Scientist: A tryptophan sits on a strand in the middle of this site on small ribosomal subunit protein uS11.

The target sequence is: MARKTNTRKRRVKKNIESGIAHIRSTFNNTIVTITDTRGNAIGWSSAGALGFKGSKKSTPFAAQMAAETAAKSAIENGMKTLEVTVKGPGAGREAAIRSLQAAGLEVTAIVDVTPVPHNGCRPPKRRRV

The starting minibinder, 63 residues long, is: PQAEFYLELLERLDETFDKDEEIRKKFEKELEEKGFSYKDPGSRASEQLAVMKEIFEKLLAEQ

Structure prediction before any mutation:
């Protein structure tokens, strides 16, 4: 029998201890995606994926459920800490963040990235009149 | 980081499935045949997102 040189190598797993939670909170949905620092998805969910319908998708409860589901996936990959980036006007932002913390993830920063000019100068683009 | 692509995909899925529950059922069935769950992504999140994109594009082309 031929000698097997290394057929039982342990699988190489990424142990992703830190990353970024991206919460998109709109009037119609709550979407949570957790990535590593390079932008690779580590966990995700949305209120729609969980079966919420219509206006219930933008509720704090739907946001809580979506964040919990995404966090479980991230924790299975070894995540321990994350920054939270929030985009959009929806009401479920705080519920999603609390749910990430309750799942066992340490939230180190919260950044609101809703698209507004922040650079202290007017945008170079202009409307035509 | 390309998180915007993931967020856009998930948003498109949800918008489509609000309008057509039959395409959602087909999508979930095909995804489950590949060993994934739309409701519970588990530990292979990037892999599942790629499979979901492929299934979604296939089903749209069949429309």
């Amino acid at each position: 029998m031929a000698r097997k040189t290394n057929t039982r190598k342990r699988r190489v797993k990424k142990n992703i201890e830190s990353g970024i939670a991206h919460i998109r909170s709109t009037f119609n949905n709550t979407i949570v995606t957790i990535t590593d620092t390079r932008g690779n998805a580590i966990g995700w969910s949305s209120a729609g994926a969980l079966g919420f319908k219509g206006s219930k998708k933008s509720t704090p409860f739907a946001a809580q459920m979506a964040a919990e589901t995404a966090a479980k996936s991230a924790i299975e990959n070894g995540m321990k800490t994350l920054e939270v980036t929030v985009k959009g006007p929806g009401a479920g932002r705080e519920a999603a963040i609390r749910s990430l913390q309750a799942a066992g993830l340490e939230v180190t920063a919260i950044v609101d990235v809703t698209p507004v000019p922040h650079n202290g100068c007017r945008p170079p683009k202009r409307r035509r009149v | 980081p390309q998180a915007e692509f993931y967020l856009e995909l998930l948003e498109r899925l949800d918008e489509t499935f609000d309008k057509d529950e039959e395409i959602r059922k087909k999508f979930e069935k095909e995804l489950e045949e590949k060993g994934f769950s739309y409701k519970d992504p588990g530990s292979r999140a990037s892999e599942q997102l790629a499979v979901m994109k492929e299934i979604f594009e296939k089903l749209l082309a069949e429309q």

How do they meet?

Colleague: That residue, target Trp44, touches the binder's first and third helices and the loop preceding the third. The first helix also crosses neighbouring strands and pairs with basic target residues. All structures and outcomes here are computed predictions, and real binding may differ.

Scientist: The first trial makes the binder replacements Y38L, Q48E and L49F. Loop residue Tyr38 touches target Trp44 and Ala49, while Gln48 and Leu49 meet Trp44 from the third helix. What happens?

Colleague: Predicted binding is weaker. All three still touch Trp44, and Glu48 adds a hydrogen bond to it, but the loop loses backbone bonds to target Ser73 and Asn77. The loop may be displaced, though no single replacement can be blamed.

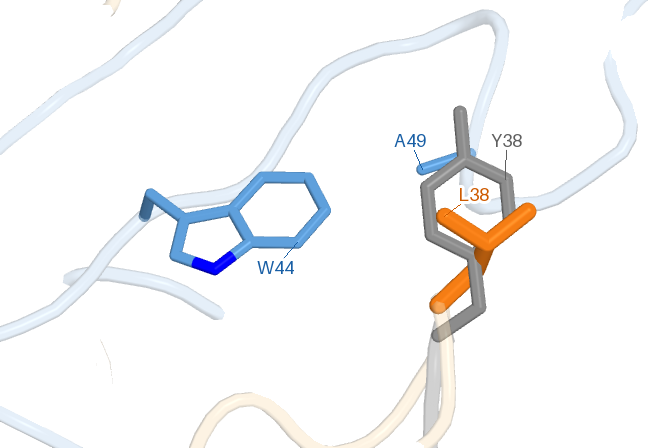
Y38L beside target Trp44 and Ala49, with the old side chain gray, the new one orange and target residues blue. Throughout, dashed lines are the polar contacts of just the one model drawn; some don't hold up in repeat predictions, and the text doesn't count them.

Scientist: What about L7M and S43G? Leu7, in the first helix, rests against target Arg24 and Ile31. The backbone of loop residue Ser43 bonds to target Glu76 and Asn77.

Colleague: Predicted binding is about the same, so the starting design remains the incumbent. Met7 additionally reaches target His22. Gly43 keeps both bonds, presumably because they need no side chain.

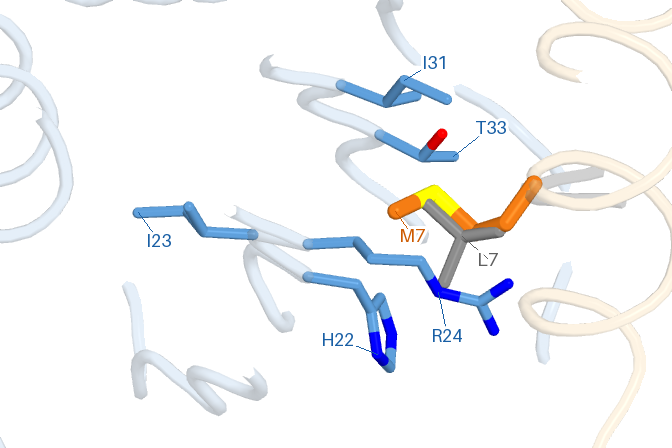
L7M near target His22, Arg24 and Ile31.

Scientist: And A3L with L49E? Ala3, in the first helix, touches target His22, and Leu49 lies against target Trp44.

Colleague: The pair is predicted to destabilize the complex. Leu3 gains target Thr33, but Glu49 finds no lasting partner. A carboxylate is probably a poor substitute for leucine against the indole ring.

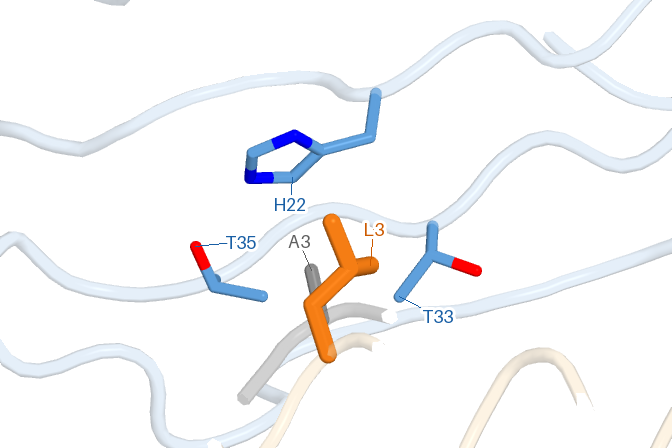
A3L beside target His22, Thr33 and Thr35.

Scientist: Next come E4L, D14Q and L49I. Along the first helix, Glu4 forms salt bridges with target Arg24 and Lys87, and Asp14 engages target Asn29 and Lys57. Leu49 borders the tryptophan.

Colleague: Predicted binding is much weaker. Leu4 loses the salt bridges, Gln14 gives up Lys57 while gaining target Ser46 and Gly48, and Ile49 retains Trp44. Removing acids that face a basic surface is a plausible cause.

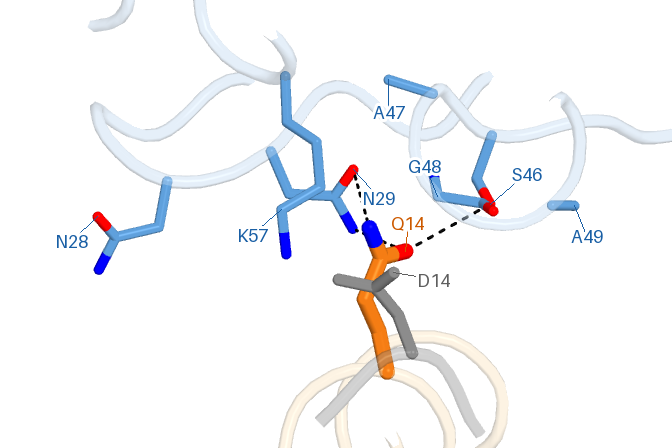
D14Q among target Asn29, Ser46, Gly48 and Lys57.

Scientist: How do Q2E, K39F and L49Y fare? Gln2, in the first helix, grazes target Gly39. Loop residue Lys39 brushes target Ala49, Leu50 and Thr69, and Leu49 meets the tryptophan.

Colleague: They are predicted to weaken binding. Phe39 settles against Ala49, but Tyr49 leaves the interface. Binder Arg24, in the second helix, also loses its hydrogen bonds to the backbone of target Gly48 and Ala49. Tyrosine may not fit where leucine does.

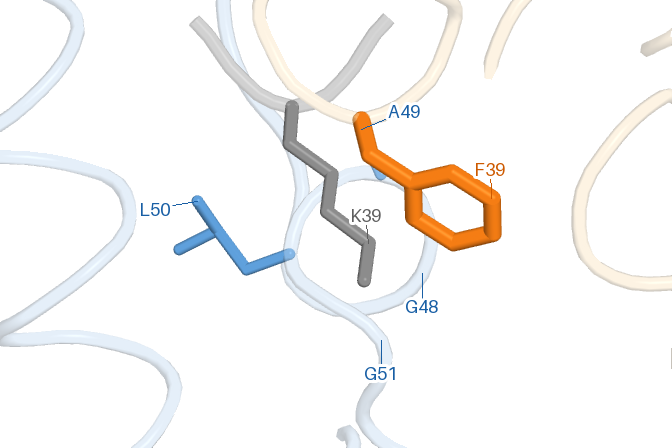
K39F near target Ala49 and Leu50.

Scientist: Consider L10I and S43P. Leu10 reaches from the first helix to target Ile31 and Trp44, and Ser43 has its backbone bonds to target Glu76 and Asn77.

Colleague: Predicted binding is stronger, and this becomes the incumbent. Ile10 keeps the same partners. Pro43, lacking an amide hydrogen, rests against Glu76 and still bonds to Asn77. Proline may stiffen the loop, or isoleucine may fit more snugly; the trial cannot separate them.

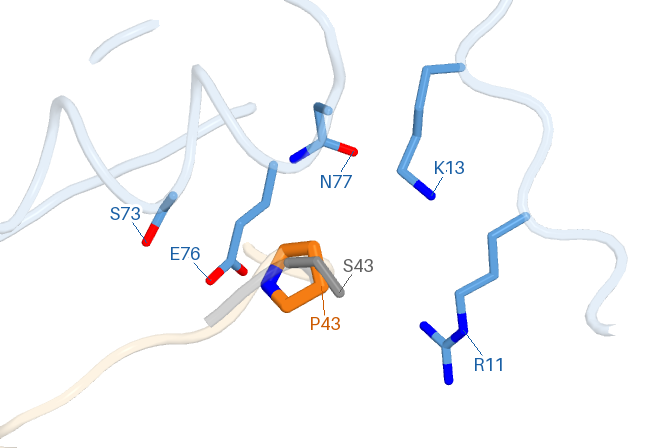
S43P beside target Ser73, Glu76 and Asn77.

Scientist: On that design, what of L7M, D14F and K58Q? Leu7 touches target Arg24 and Ile31. Asp14 now bonds to target Asn29 and Ser46 and touches Gly48. Lys58, in the binder's third helix, has no stable contact.

Colleague: Together they are predicted to destabilize the complex. Met7 spreads across more of the strands, and Phe14 meets target Trp44, Gly48 and Ala49. However, the aspartate's hydrogen bonds vanish, along with those of binder Arg24. The added nonpolar contact apparently cannot repay that loss.

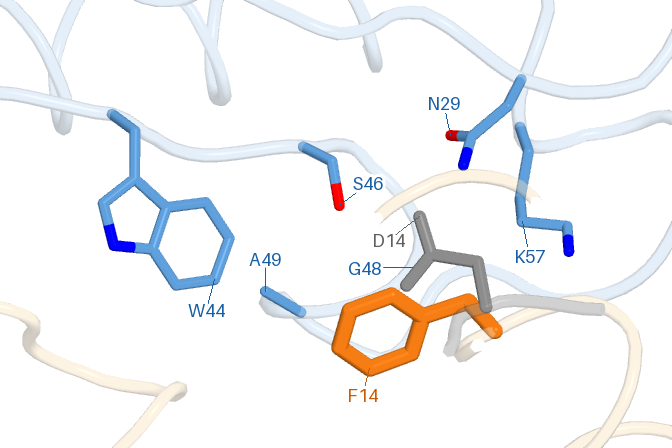
D14F among target Asn29, Trp44, Ser46 and Gly48.

Scientist: Suppose L7M and D14F come with Q48E instead. Leu7 and Asp14 start as before, and Gln48 only skims target Trp44.

Colleague: Predicted binding is far weaker. Glu48 bonds to Trp44 and the Phe14 backbone to target Lys57, yet the same polar network disappears, and binder Pro41 slips from Trp44 to target Thr69. That loop shift might add to the cost.

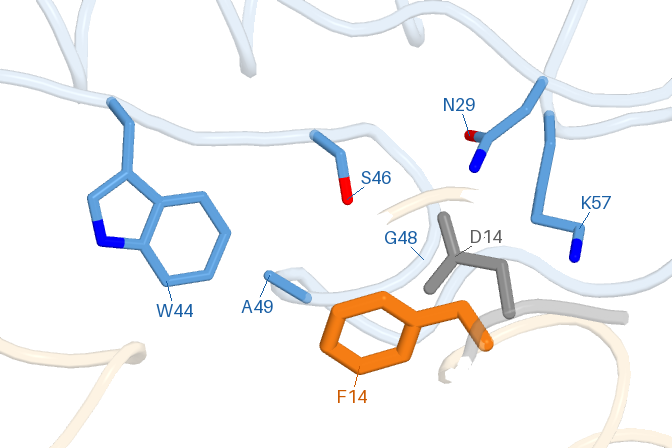
D14F with target Trp44, Ala49 and Lys57.

Scientist: And Q2R, D14F and Y38V? Gln2 touches target Gly39, Asp14 bonds to target Asn29 and Ser46, and Tyr38 covers target Trp44 and Ala49.

Colleague: These are predicted to weaken binding greatly. Arg2 gains a bond to target Asn40, but Val38 hardly reaches its neighbours, and Phe14 again comes with the loss of binder Arg24's bonds. Both losses probably matter.

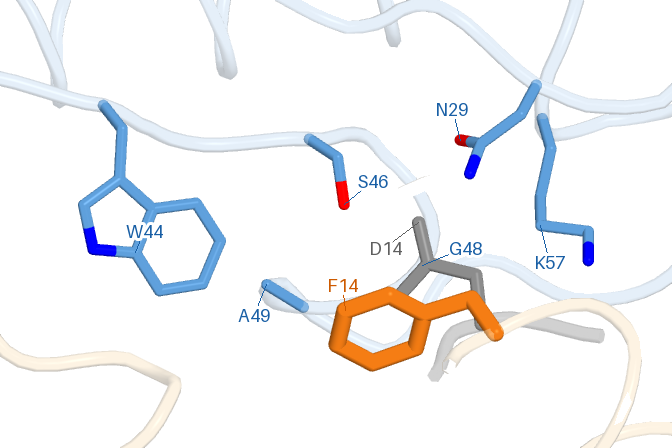
D14F near target Asn29, Ser46 and Ala49.

Scientist: What about L7M with E8D? In the first helix, Leu7 lies against target Arg24 and Ile31, while Glu8 just grazes that arginine.

Colleague: Predicted binding is essentially unchanged, and the incumbent stays. Asp8 forms a salt bridge with the arginine, and Met7 adds target His22, Ile23 and Thr33. The contacts don't explain why no gain follows.

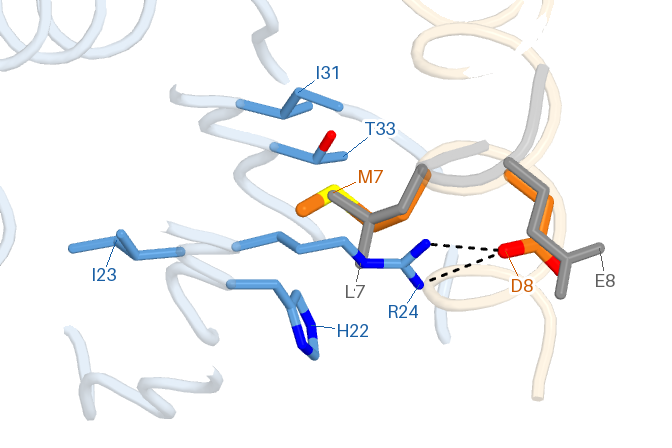
L7M and E8D beside target His22, Arg24 and Ile31.

Scientist: Take L7A, E21D and A45L. Leu7 has those same partners, and Glu21, in the second helix, pairs with target Lys53. Ala45, in the third, nestles against target Ala41, Ile42 and Gly43.

Colleague: The combination is predicted to destabilize the complex severely. Ala7 loses target Ile31, Asp21 loses the salt bridge, and binder Arg24 loses its bonds. Leu45 reaches target Trp44. The shortened side chains likely fall short, while leucine may crowd a close approach.

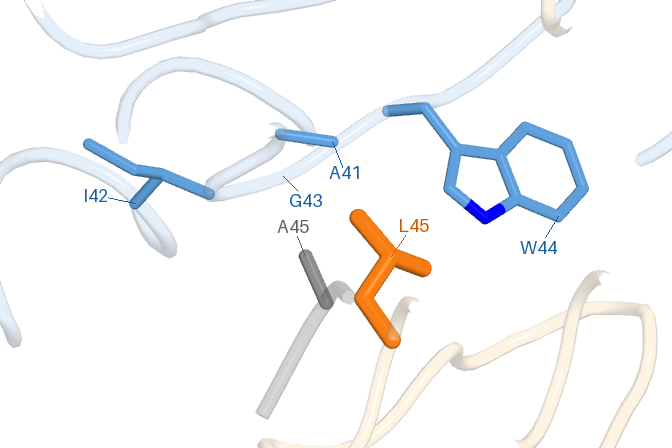
A45L against target Ala41, Ile42, Gly43 and Trp44.

Scientist: How about E21M and A45I, starting from that same Lys53 salt bridge and close approach to the target strand?

Colleague: Predicted binding is much weaker. Met21 only brushes Lys53. Ile45 adds target Trp44, but the loop loses contacts with target Ser73 and Glu76. Both trials fit a need for glutamate at binder position 21, a small residue at 45, or both.

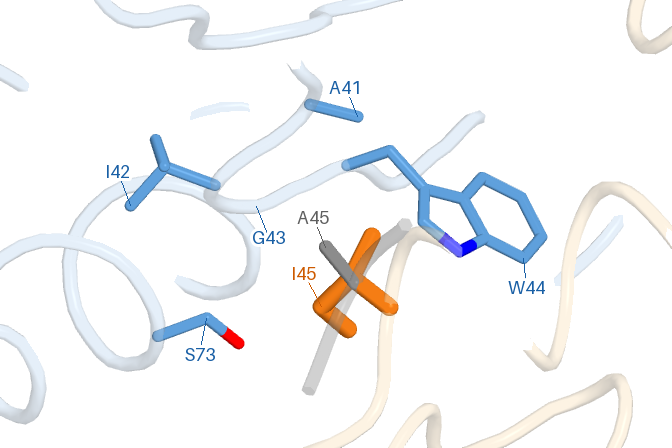
A45I near target Ile42, Gly43, Trp44 and Ser73.

Scientist: Next are Q2R, E8D and S46A. Gln2 touches target Gly39, and Glu8 grazes target Arg24. Binder Ser46, in the third helix, bonds to the backbone of target Ala41.

Colleague: This set is predicted to strengthen binding, and all three enter the incumbent. Arg2 keeps Gly39, Asp8 pairs with target Arg24, and Ala46 gives up the hydrogen bond. Binder Asp40 also gains a salt bridge with target Lys72. Better charge pairing and alanine's preference for helices may help, though E8D brings no gain alongside L7M.

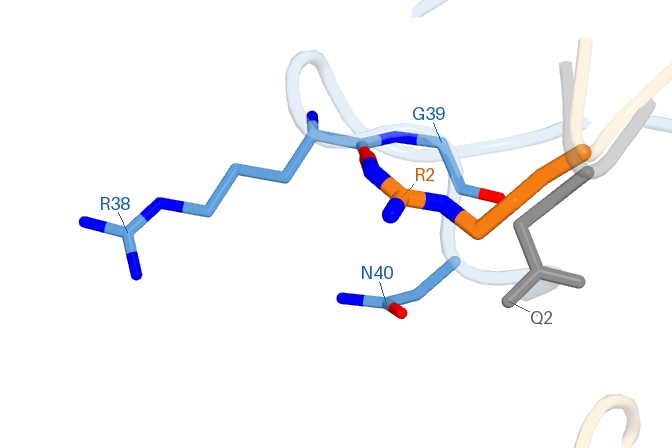
Q2R beside target Arg38, Gly39 and Asn40.

Scientist: What do Y38I and M52W do? Tyr38 covers target Trp44 and Ala49, and Met52 meets Trp44 from the third helix.

Colleague: They are predicted to weaken binding sharply. Trp52 keeps its contact, but Ile38 holds only Ala49, and binder Ala45 loses target Ala41 and Ile42. Branching at 38 or bulk at 52 may disturb the fit around the target tryptophan.

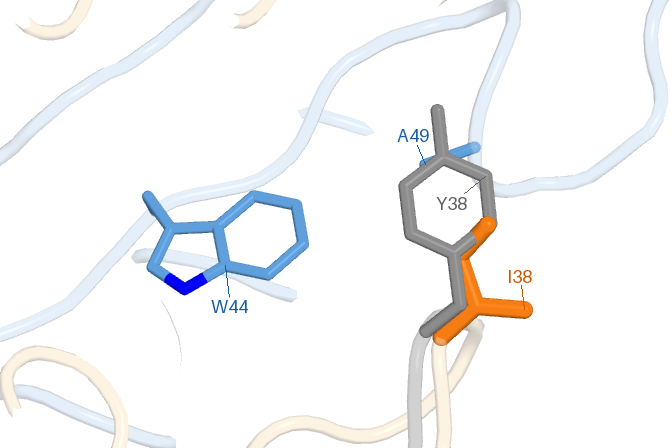
Y38I beside target Trp44 and Ala49.

Scientist: And D14Y, R24T and Y38E? Asp14 now bonds to target Asn29, Ser46 and the Ala49 backbone. Binder Arg24 holds the target backbone at Gly48 and Ala49, and Tyr38 covers the tryptophan.

Colleague: Predicted binding is far weaker. Tyr14 touches Gly48 and Ala49 and makes a backbone bond to target Lys57, but the aspartate's bonds are gone. Thr24 has no lasting partner, Glu38 leaves the tryptophan, and salt bridges to target Lys53 and Lys72 break. The damage is probably shared.

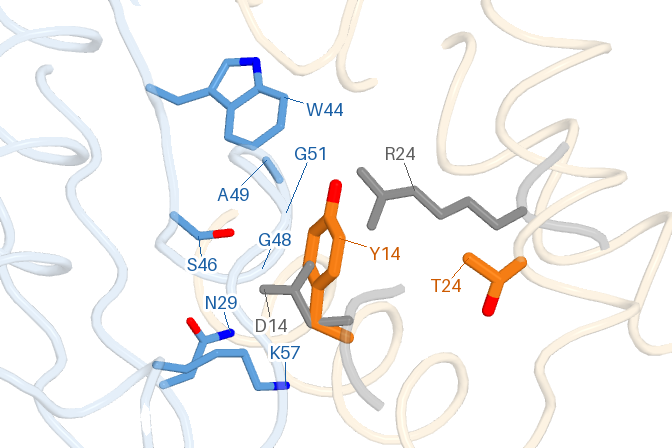
D14Y and R24T around target Asn29, Ser46, Gly48 and Ala49.

Scientist: Then D14F with K29R? Asp14 has that same network, while Lys29, in the second helix, makes no persistent target contact.

Colleague: The pair is predicted to destabilize the complex greatly. Arg29 stays off the interface. Phe14 meets target Trp44, but binder Glu21 and Arg24 lose their partners. This points to D14F, likely because a ring cannot replace aspartate's hydrogen bonds and may displace binder Arg24.

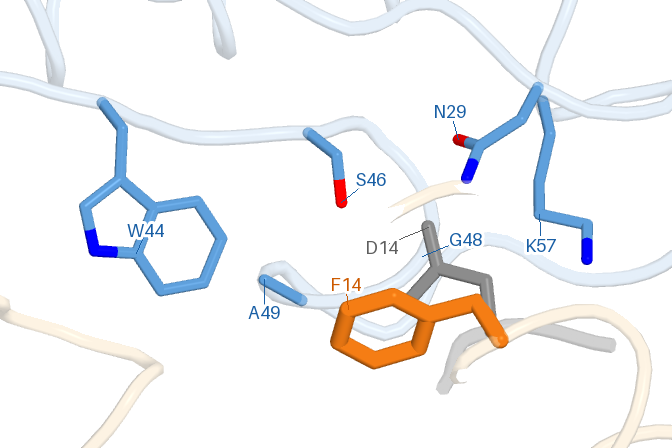
D14F beside target Trp44, Gly48 and Ala49.

Scientist: What about Y38L and Q48E on this incumbent? Both old residues touch target Trp44, and Tyr38 also meets target Ala49.

Colleague: Predicted binding holds about level, so neither is kept. Leu38 preserves both contacts, apparently doing the ring's job, and Glu48 bonds to Trp44. That casts suspicion on L49F in the first trial, although the background differs.

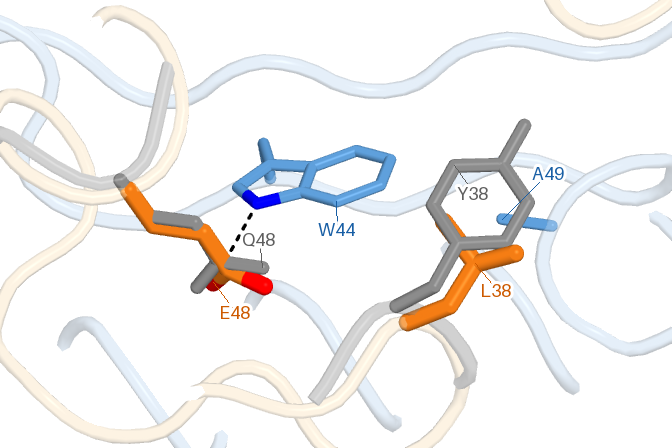
Y38L and Q48E with target Trp44 and Ala49.

Scientist: Consider Y38F, G42A and Q48W. Tyr38 and Gln48 flank target Trp44, and the backbone of loop residue Gly42 bonds to target Ser73.

Colleague: Predicted binding is much weaker. Trp48 stays against Trp44, but Phe38 loses it, Ala42 loses the Ser73 bond, and binder Asp40 parts from target Lys72. The loop may need glycine's backbone freedom, or the new tryptophan may crowd it.

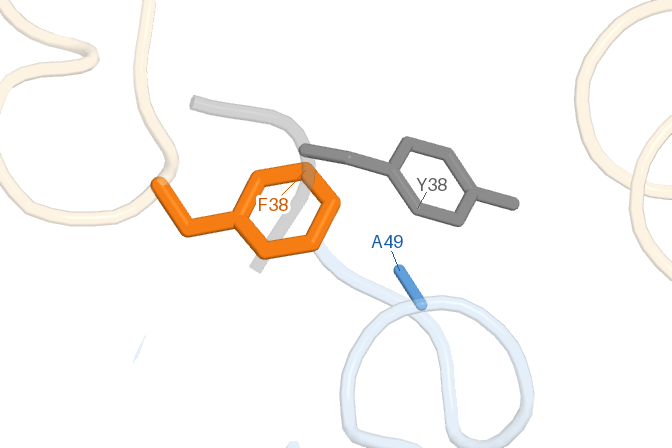
Y38F near target Ala49, with the old binder laid onto the new pose.

Scientist: Which design comes out best overall?

Colleague: The incumbent carrying Q2R, E8D, L10I, S43P and S46A. Its predicted binding is much stronger than the starting design's, and its interface is modelled with confidence.

Its sequence is: PRAEFYLDLIERLDETFDKDEEIRKKFEKELEEKGFSYKDPGPRAAEQLAVMKEIFEKLLAEQ

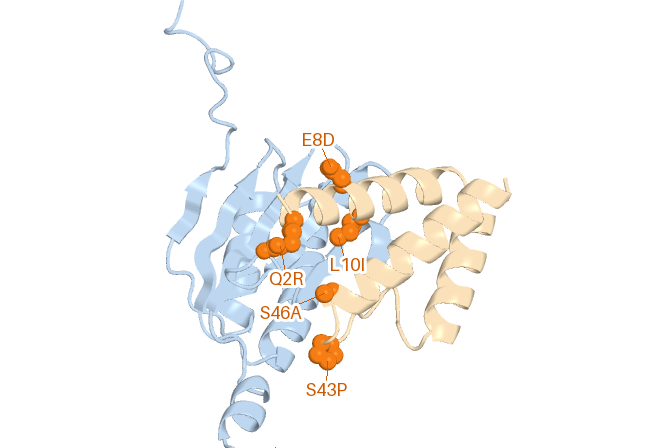
The whole final complex, with the target pale blue, the binder pale orange and side chains that differ from the start as orange spheres.

Scientist: So what does this target want from a binder?

Colleague: The predictions favor a fitted, mostly nonpolar collar around target Trp44, made from binder Ile10, Tyr38, Pro41, Gln48, Leu49 and Met52. Leucine at 38 with glutamate at 48 is tolerated. Binder Tyr6 and Leu7 cover the adjoining strands, and methionine can serve at 7.

Beside that collar, they favor a polar network: binder Asp14 bonding to target Asn29 and Ser46, and binder Arg24 reaching the target backbone at Gly48 and Ala49. Acids should meet the surrounding positive charges, with binder positions 4, 8 and 11 facing target Arg24, and 18, 21 and 40 facing target Lys57, Lys53 and Lys72 respectively. Binder Gly42, Pro43 and Ala45 suit the close approach of the loop and third helix.

The predictions disfavor aromatic residues at 14, aromatic or acidic ones at 49, bulk at 45, and shortening or neutralizing Glu21. Because the replacements come in groups, these preferences are inferences, but extra contact repeatedly fails to make up for lost hydrogen bonds and salt bridges.